Side-chain swaps in a minibinder against an EthD domain-containing protein

The target is an EthD domain-containing protein from Dothideomycetes.

Target sequence: MAPQKEVVLKLSSMRYLKPGVSEEEFHEYASKHHAPKAALIQARHGALNVTQYHTPTACRQLLQEKLPWAVRPGWKIDDHDITISVWVRSTDDMLKIVMDPDFQALVAEDEMTTDGSKGTISAGWEEMYVEDGKIVNVEEGKSTEMSLATSWAFRIRLAL

Starting binder sequence: SAEVRRNERAAIATLLNLLEKRKELREAGEEYGKGSPEYKKAKRAADRAMAEHRRTYERYMASR

Structure prediction before any mutation:
Amino acid sequence: MAPQKEVVLKLSSMRYLKPGVSEEEFHEYASKHHAPKAALIQARHGALNVTQYHTPTACRQLLQEKLPWAVRPGWKIDDHDITISVWVRSTDDMLKIVMDPDFQALVAEDEMTTDGSKGTISAGWEEMYVEDGKIVNVEEGKSTEMSLATSWAFRIRLAL
Amino acid sequence: SAEVRRNERAAIATLLNLLEKRKELREAGEEYGKGSPEYKKAKRAADRAMAEHRRTYERYMASR
């Protein structure tokens, strides 16, 4: 079920709505227009999962008002409007996605609602420990995930 | 093959140029306005970069 010996690369892009665009317009575009087009391209180049994490101001206010224990002293509430994550087996697959002219046309279209001058990107791997309410990748109180020394970076290099 | 690798490098190079032209287009819009001659010139450059990238991508895909 969960990965045991092979670590998949996760790339996350944290983005902002374009000034002058409403949150409703931005999130509608991302969900109803961007996602269906992007998914076709990403899947044909081998993306294993793609997600959108929508974090509008109402959800950020929820943290402040209803979940004060989640915002500890000295912490900041993240202000990105959306995080898009893509899971790929290699950087080559991500390159194939980005090189696709259909994807680049979509990126250009995205700038009508998304601020092209702002954003951050991260890369790493994901370990799952609870899936649909069930504990996974834990045996006898210990993680069964591989150490960093045997991580995706080593395996991705060898799997060329 | 050597041909496939050459074509891949060309497609990457045109992709990088396209990304730079798109950044320049956004900057021209912010500085001069979207109705300006500077924006229109930058728009034409970005359109040419997209067309060139598509040509190099198609050549790469055909060589695979």
């Amino acid at each position: 079920m969960a990965p045991q010996k092979e670590v998949v690369l996760k790339l996350s892009s944290m983005r902002y709505l374009k000034p002058g665009v409403s949150e409703e317009e931005f999130h509608e575009y991302a969900s109803k227009h961007h996602a269906p087009k992007a998914a076709l391209i990403q899947a044909r180049h081998g993306a294993l999962n793609v997600t959108q994490y929508h974090t509008p101001t109402a959800c950020r206010q929820l943290l402040q008002e209803k979940l004060p224990w989640a915002v500890r002293p000295g912490w900041k509430i993240d202000d990105h409007d959306i995080t898009i994550s893509v899971w790929v087996r290699s950087t080559d697959d991500m390159l194939k996605i980005v090189m696709d002219p259909d994807f680049q046309a979509l990126v250009a279209e995205d700038e009508m609602t998304t601020d092209g001058s702002k954003g951050t990107i991260s890369a790493g791997w994901e370990e799952m420990y609870v899936e649909d309410g069930k504990i996974v990748n834990v045996e006898e109180g210990k993680s069964t995930e591989m150490s960093l020394a045997t991580s995706w970076a080593f395996r991705i290099r060898l799997a060329l | 093959s050597a041909e496939v690798r050459r074509n891949e490098r060309a497609a990457i190079a045109t992709l990088l140029n396209l990304l730079e032209k798109r950044k320049e287009l956004r900057e021209a819009g912010e500085e001069y306005g979207k109705g300006s001659p500077e924006y229109k010139k930058a728009k034409r450059a970005a359109d040419r970069a997209m067309a060139e990238h598509r040509r190099t991508y198609e050549r790469y895909m055909a060589s695979r």

All structures and binding changes here are a model's predictions for each variant, not measurements.

1. Is Leu15→Ile, in the binder's first helix, worth pursuing for binding? No, it is predicted to bind worse than the starting design, which remains the parent. Leucine rests against the target's Val98, Met99 and Gln104, whereas isoleucine loses Val98. Both are hydrophobic, but isoleucine branches nearer the backbone, which probably limits its reach.

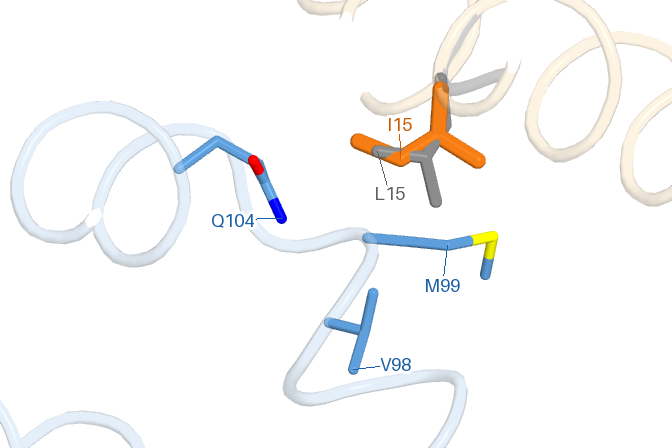
Leu15→Ile, with the old side chain in gray, the new one in orange, and target Val98, Met99 and Gln104 in blue. In every panel, a dashed line is a polar contact in that particular model; a bond that most other predictions lack is treated as absent in the text.

2. Does the binder gain or lose affinity with Leu15→Tyr plus Tyr57→Phe, in its second helix? It gains predicted affinity and becomes the parent. Tyr15 keeps target Val98, Met99 and Gln104, and Phe57 keeps Met99, Asp100 and Pro101. Binder Ala11 and Ile12 now meet target Met99, and binder Met61 meets Lys96, although binder Arg22 leaves Ala108 and Arg26 loses its hydrogen bond to the target's Gly116 backbone. Closer packing around Met99 may explain the gain, but neither swap can be credited alone.

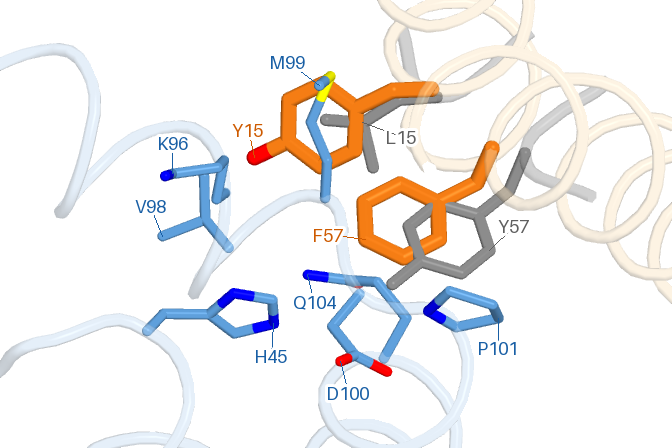
Leu15→Tyr and Tyr57→Phe near target Val98, Met99, Asp100, Pro101 and Gln104.

3. Which way does affinity move with Arg64→Glu, at the binder's C-terminal end? Upward, in the model, and the swap is carried forward. Arginine holds a positive charge beside the target's positive Lys96, while glutamate forms a salt bridge with it. Relief of that repulsion is a likely cause. Binder Tyr60 also gains contact with Lys96, and binder Arg22 returns to target Ala108.

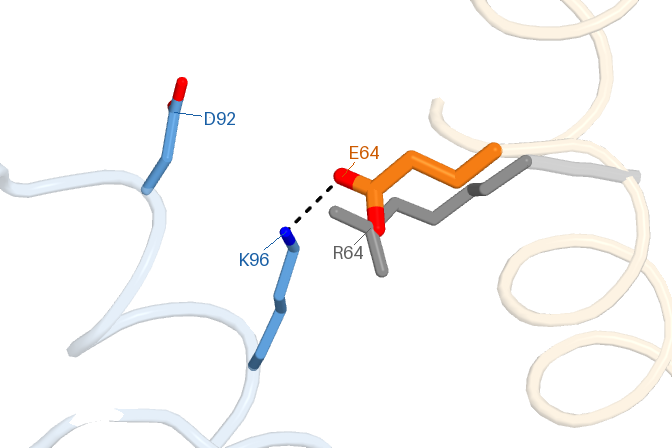
Arg64→Glu with target Asp92 and Lys96.

4. Is Ile12→Leu, in the binder's first helix, worth pursuing? Not for binding, which is predicted to be about the same, so the parent keeps Ile12. Isoleucine touches target Leu95 and Met99, and leucine only Met99. This suggests that the Leu95 contact contributes little.

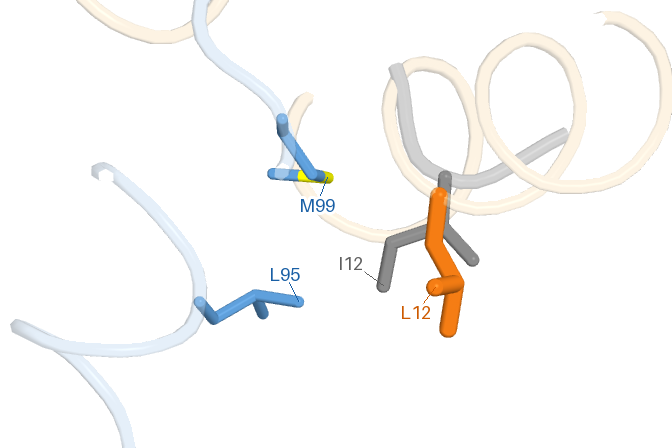
Ile12→Leu beside target Leu95 and Met99.

5. Does pairing Arg22→His in the first helix with Met50→Leu in the second gain or lose affinity? It loses predicted affinity, and the parent stands. Arg22 hydrogen-bonds to the backbone and side chain of target Gln104, but histidine retains only the contact with Ala108. Met50 spans target Pro101, Gln104 and Ala105, but leucine reaches only Pro101. Both shorter side chains let go of Gln104, and either could be responsible.

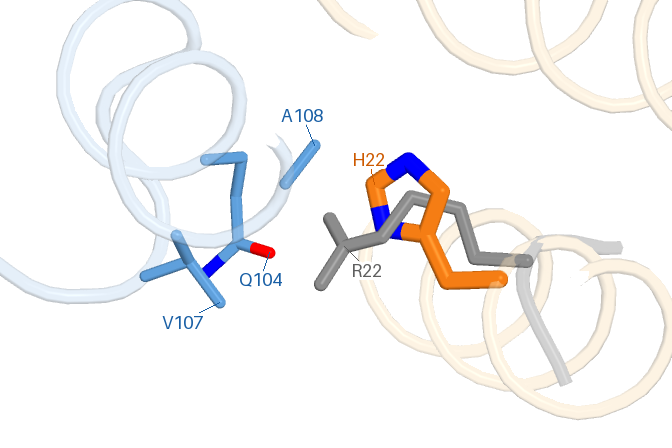
Arg22→His with target Gln104, Val107 and Ala108.

6. Is Tyr15→Asn with Phe57→Ile worth taking further? No, it is predicted to bind far worse and is dropped. In the parent, both rings lie against target Met99, and together they cover Val98 through Pro101, plus Gln104. The model cannot place the variant reliably, so its contacts are unknown. Lost aromatic surface is a plausible cause, though this round cannot separate the swaps.

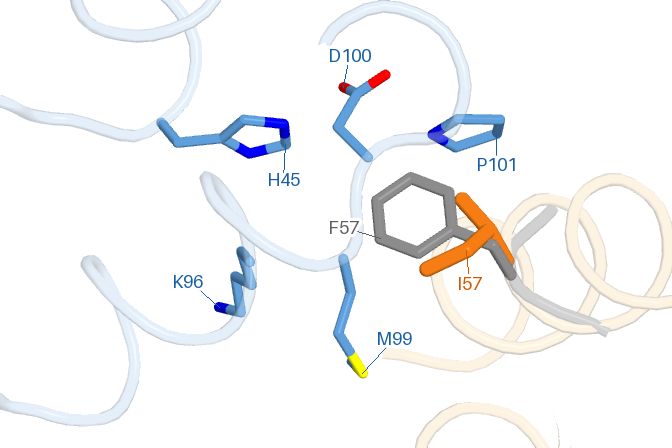
Phe57→Ile, overlaid on the parent's pose, with target Met99, Asp100 and Pro101.

7. In which direction does Tyr60→Ser, late in the binder's second helix, move affinity? Sharply downward, by prediction, so Tyr60 stays. Its ring lies against target Lys96 and Met99, and the serine variant has no dependable bound arrangement. Serine also carries a hydroxyl, so the ring's bulk and reach are probably what matter.

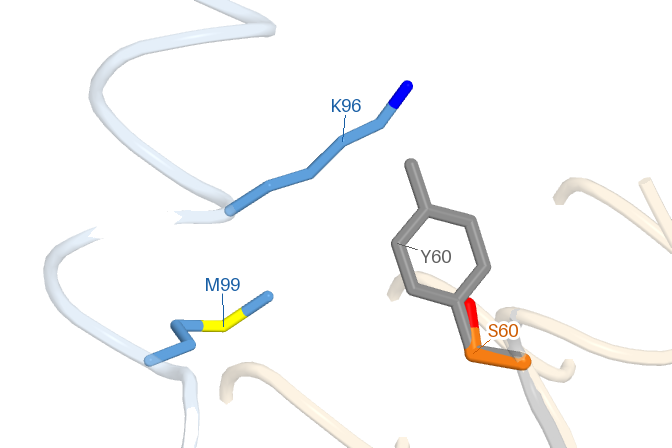
Tyr60→Ser, superimposed on the parent's pose, beside target Lys96 and Met99.

8. Does Leu19→Phe, in the binder's first helix, raise or lower affinity? It lowers computed affinity and is set aside. Leucine only grazes target Gln104, and phenylalanine finds no consistent contact, while binder Met50 loses target Ala105. The larger ring may disturb neighbouring packing without adding any of its own.

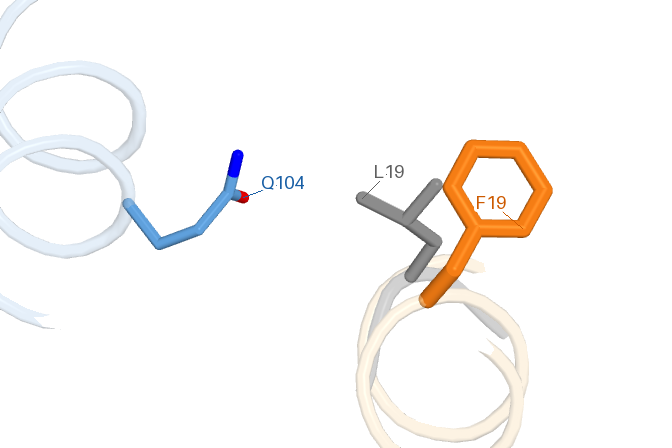
Leu19→Phe near target Gln104.

9. Where does affinity go with Arg22→Trp? Downward, in the model, and the parent keeps arginine. Tryptophan leans on target Gln104 and Ala108 but lacks arginine's hydrogen bonds to Gln104. Since this swap comes alone, it suggests that bulk cannot replace those polar contacts.

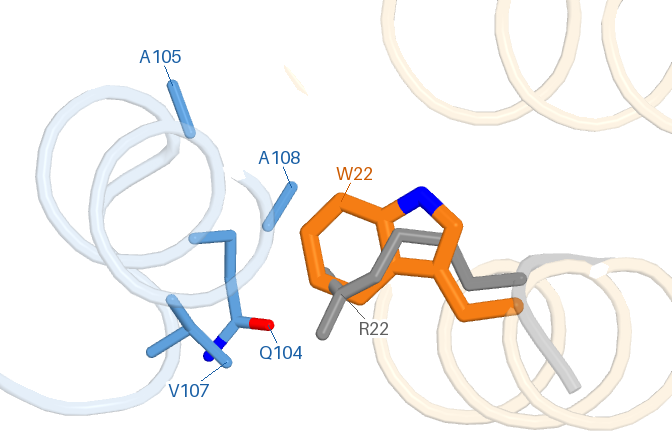
Arg22→Trp with target Gln104, Ala105, Val107 and Ala108.

10. Is the Phe57→Lys variant worth pursuing? No, it is expected to bind far worse, and Phe57 remains. Phenylalanine covers target Met99, Asp100 and Pro101, where a short loop joins two helices. With lysine, the binder's placement becomes uncertain. Although Asp100 is acidic, this patch seems to favor a broad nonpolar face over a flexible positive side chain.

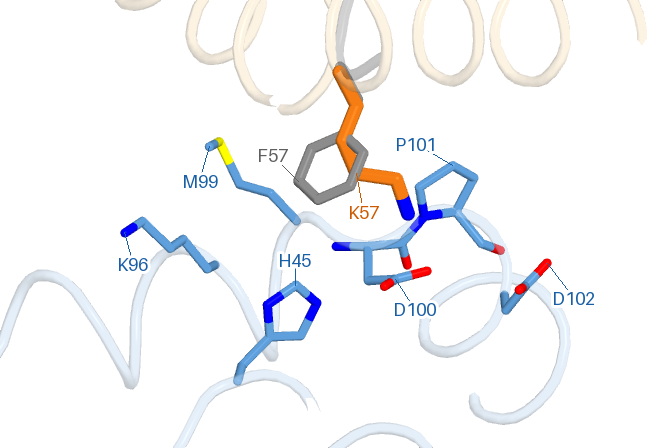
Phe57→Lys, laid over the parent's pose, with target Met99, Asp100, Pro101 and Asp102.

11. Is affinity gained or lost with Arg22→Lys and Phe57→Asp together? Much predicted affinity is lost, and neither swap is kept. Lys22 preserves the hydrogen bonds to target Gln104 but leaves Ala108. Asp57 retains target Pro101 while losing Met99 and Asp100, and binder Tyr60 comes off Lys96. Placing an acid near Asp100 is a likely liability, but lysine's share cannot be isolated.

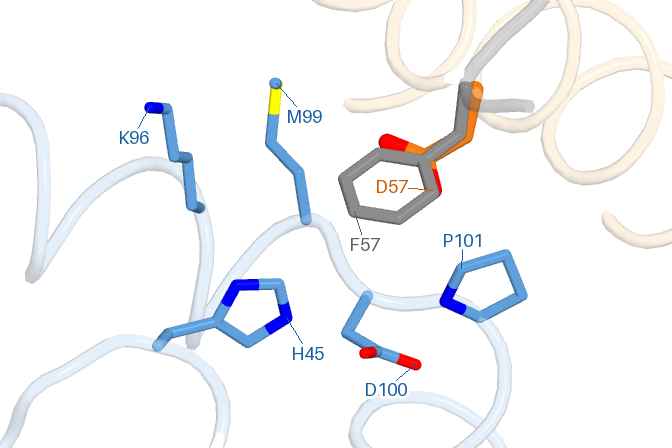
Phe57→Asp with target Lys96, Met99, Asp100 and Pro101.

12. Which way does Phe57→Gly send affinity? Steeply downward, as modelled, leaving the parent in place. Glycine has no side chain to cover target Met99, Asp100 and Pro101, and no trustworthy complex emerges. Its flexibility may also weaken the binder's second helix.

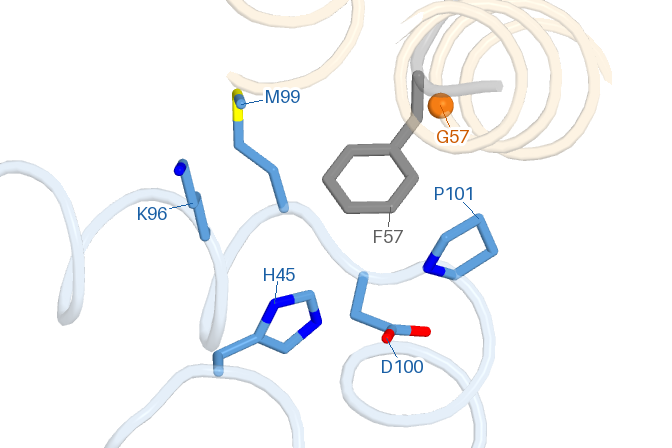
Phe57→Gly near target Met99, Asp100 and Pro101.

13. Is Glu64→Leu worth adopting? Not for binding, which is predicted to be essentially unchanged, so Glu64 stays. Its salt bridge with target Lys96 gives way to a glancing contact at no evident cost. The gain in round 3 therefore probably owes more to removing arginine's charge than to forming the bridge.

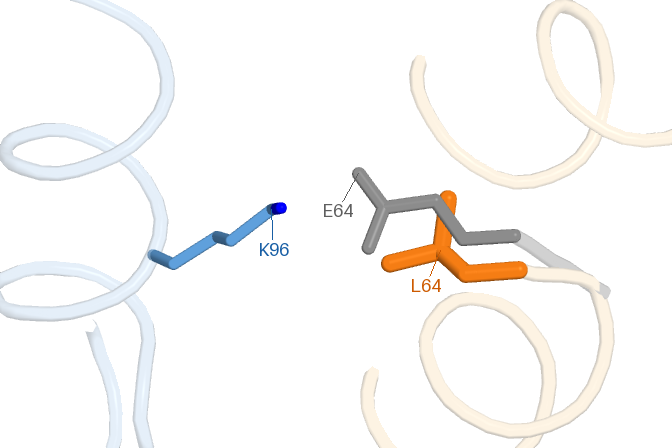
Glu64→Leu beside target Lys96.

14. Does the binder gain or lose affinity with Ala11→Leu, in its first helix? It loses modelled affinity, and alanine is retained. Either residue touches target Met99, but with leucine, binder Ile12 loses target Leu95 and Met99. Binder Glu8 and Tyr60 pick up Leu95, and Glu8 no longer sits near the target's similarly charged Asp92. These apparent benefits fall short, perhaps because the extra bulk crowds the fit around Met99.

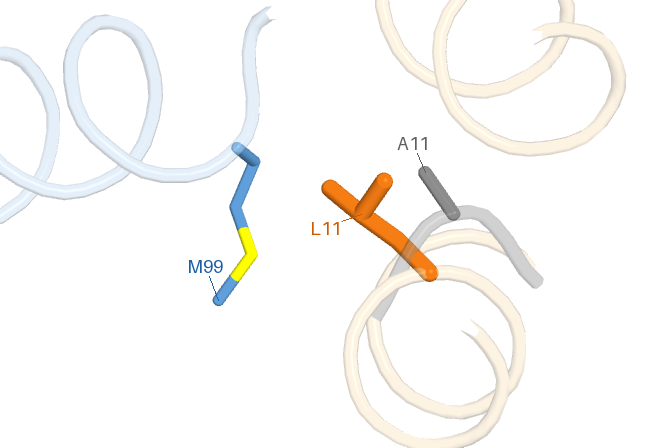
Ala11→Leu beside target Met99.

15. How does affinity move with Phe57→Val? Far downward, by prediction, so the parent is unchanged. Valine holds target Pro101 but misses Met99 and Asp100, and binder Tyr60 loses target Lys96. Hydrophobicity alone appears insufficient here, and valine's branching near the backbone also suits helices poorly.

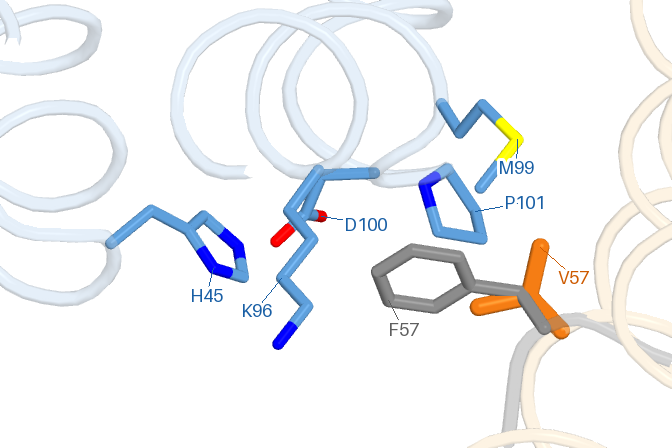
Phe57→Val with target Lys96, Met99, Asp100 and Pro101.

16. Is Ala46→Tyr, in the binder's second helix, worth pursuing? Yes, it is predicted to bind better and becomes the parent. Alanine makes no lasting target contact, and tyrosine only brushes Gln104 and Ala108. However, binder Arg22 now also lies against target Val107 and Glu111, forming a salt bridge with the latter. The benefit may be indirect, with the ring helping to position the arginine.

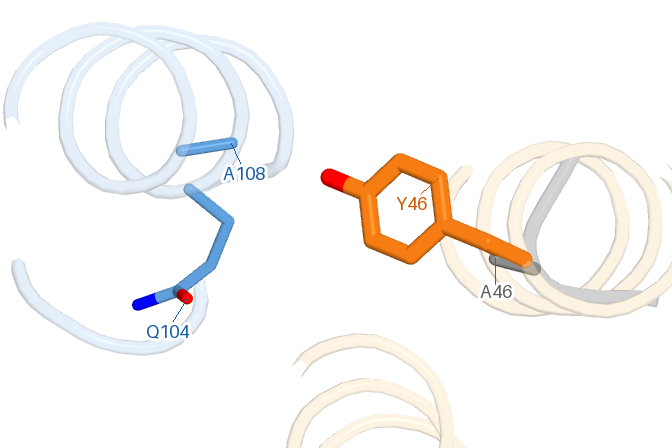
Ala46→Tyr near target Gln104 and Ala108.

17. Does Tyr15→Trp with Arg22→Phe gain or lose affinity? It loses computed affinity, and both swaps are discarded. Trp15 keeps target Val98 and Met99 and adds a hydrogen bond to the Val98 backbone, but leaves Gln104. Phe22 still touches target Ala108 and Glu111, yet forfeits Val107, the Gln104 hydrogen bonds and the salt bridge. Losing arginine's polar contacts fits round 9, though tryptophan's own effect at position 15 is unresolved.

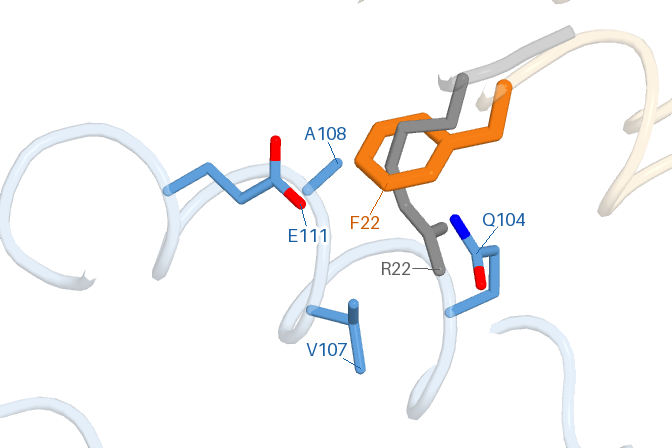
Arg22→Phe with target Gln104, Val107, Ala108 and Glu111.

18. Which direction does affinity take with Phe57→Asn? Downward, in the prediction, so Phe57 is kept. Asparagine retains target Pro101 but loses Met99 and Asp100, probably for lack of a broad ring. Binder His53 shifts its packing from Pro101 to Met99, and binder Tyr60 leaves target Lys96. The contacts do not clearly explain why asparagine costs less than valine.

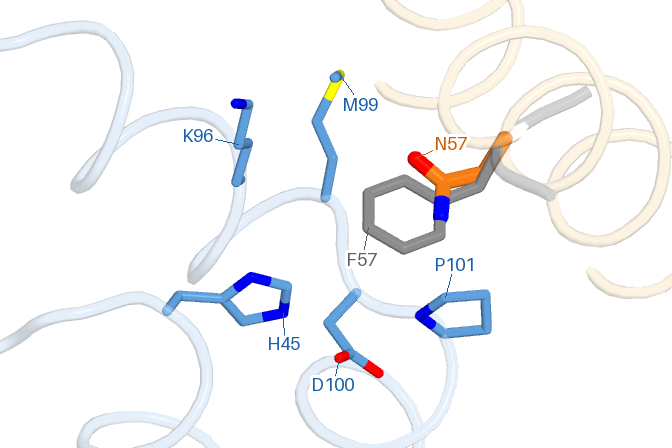
Phe57→Asn with target Lys96, Met99, Asp100 and Pro101.

The best design overall carries Leu15→Tyr, Ala46→Tyr, Tyr57→Phe and Arg64→Glu, and is predicted to bind far better than the start, with a confidently modelled interface.

Final binder sequence: SAEVRRNERAAIATYLNLLEKRKELREAGEEYGKGSPEYKKAKRAYDRAMAEHRRTFERYMASE

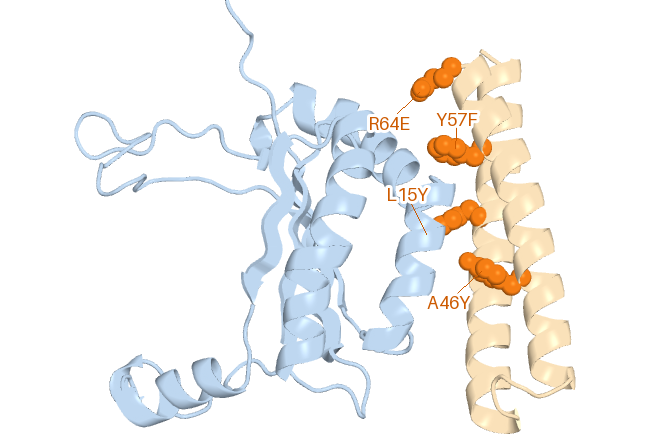
The whole final complex, with the target in pale blue, the binder in pale orange and the side chains that differ from the start as orange spheres.

The predictions favor a binder that surrounds target Met99 and its neighbours with the aromatic rings of Tyr15, Phe57 and Tyr60, supported by a small Ala11 and either isoleucine or leucine at position 12. Along the target helix from Pro101 to Glu111, they favor arginine at binder position 22, bonding to Gln104 and Glu111, together with tyrosine at 46. Binder Met50, His53 and Arg54 also meet target Pro101, though none is tested alone. Near target Lys96, glutamate and leucine serve about equally at binder position 64.

The largest predicted losses come in variants lacking a ring at binder position 57 or 60. The predictions also argue against a ring in place of Arg22, isoleucine at 15, extra bulk at 11 or 19, and a positive charge at 64.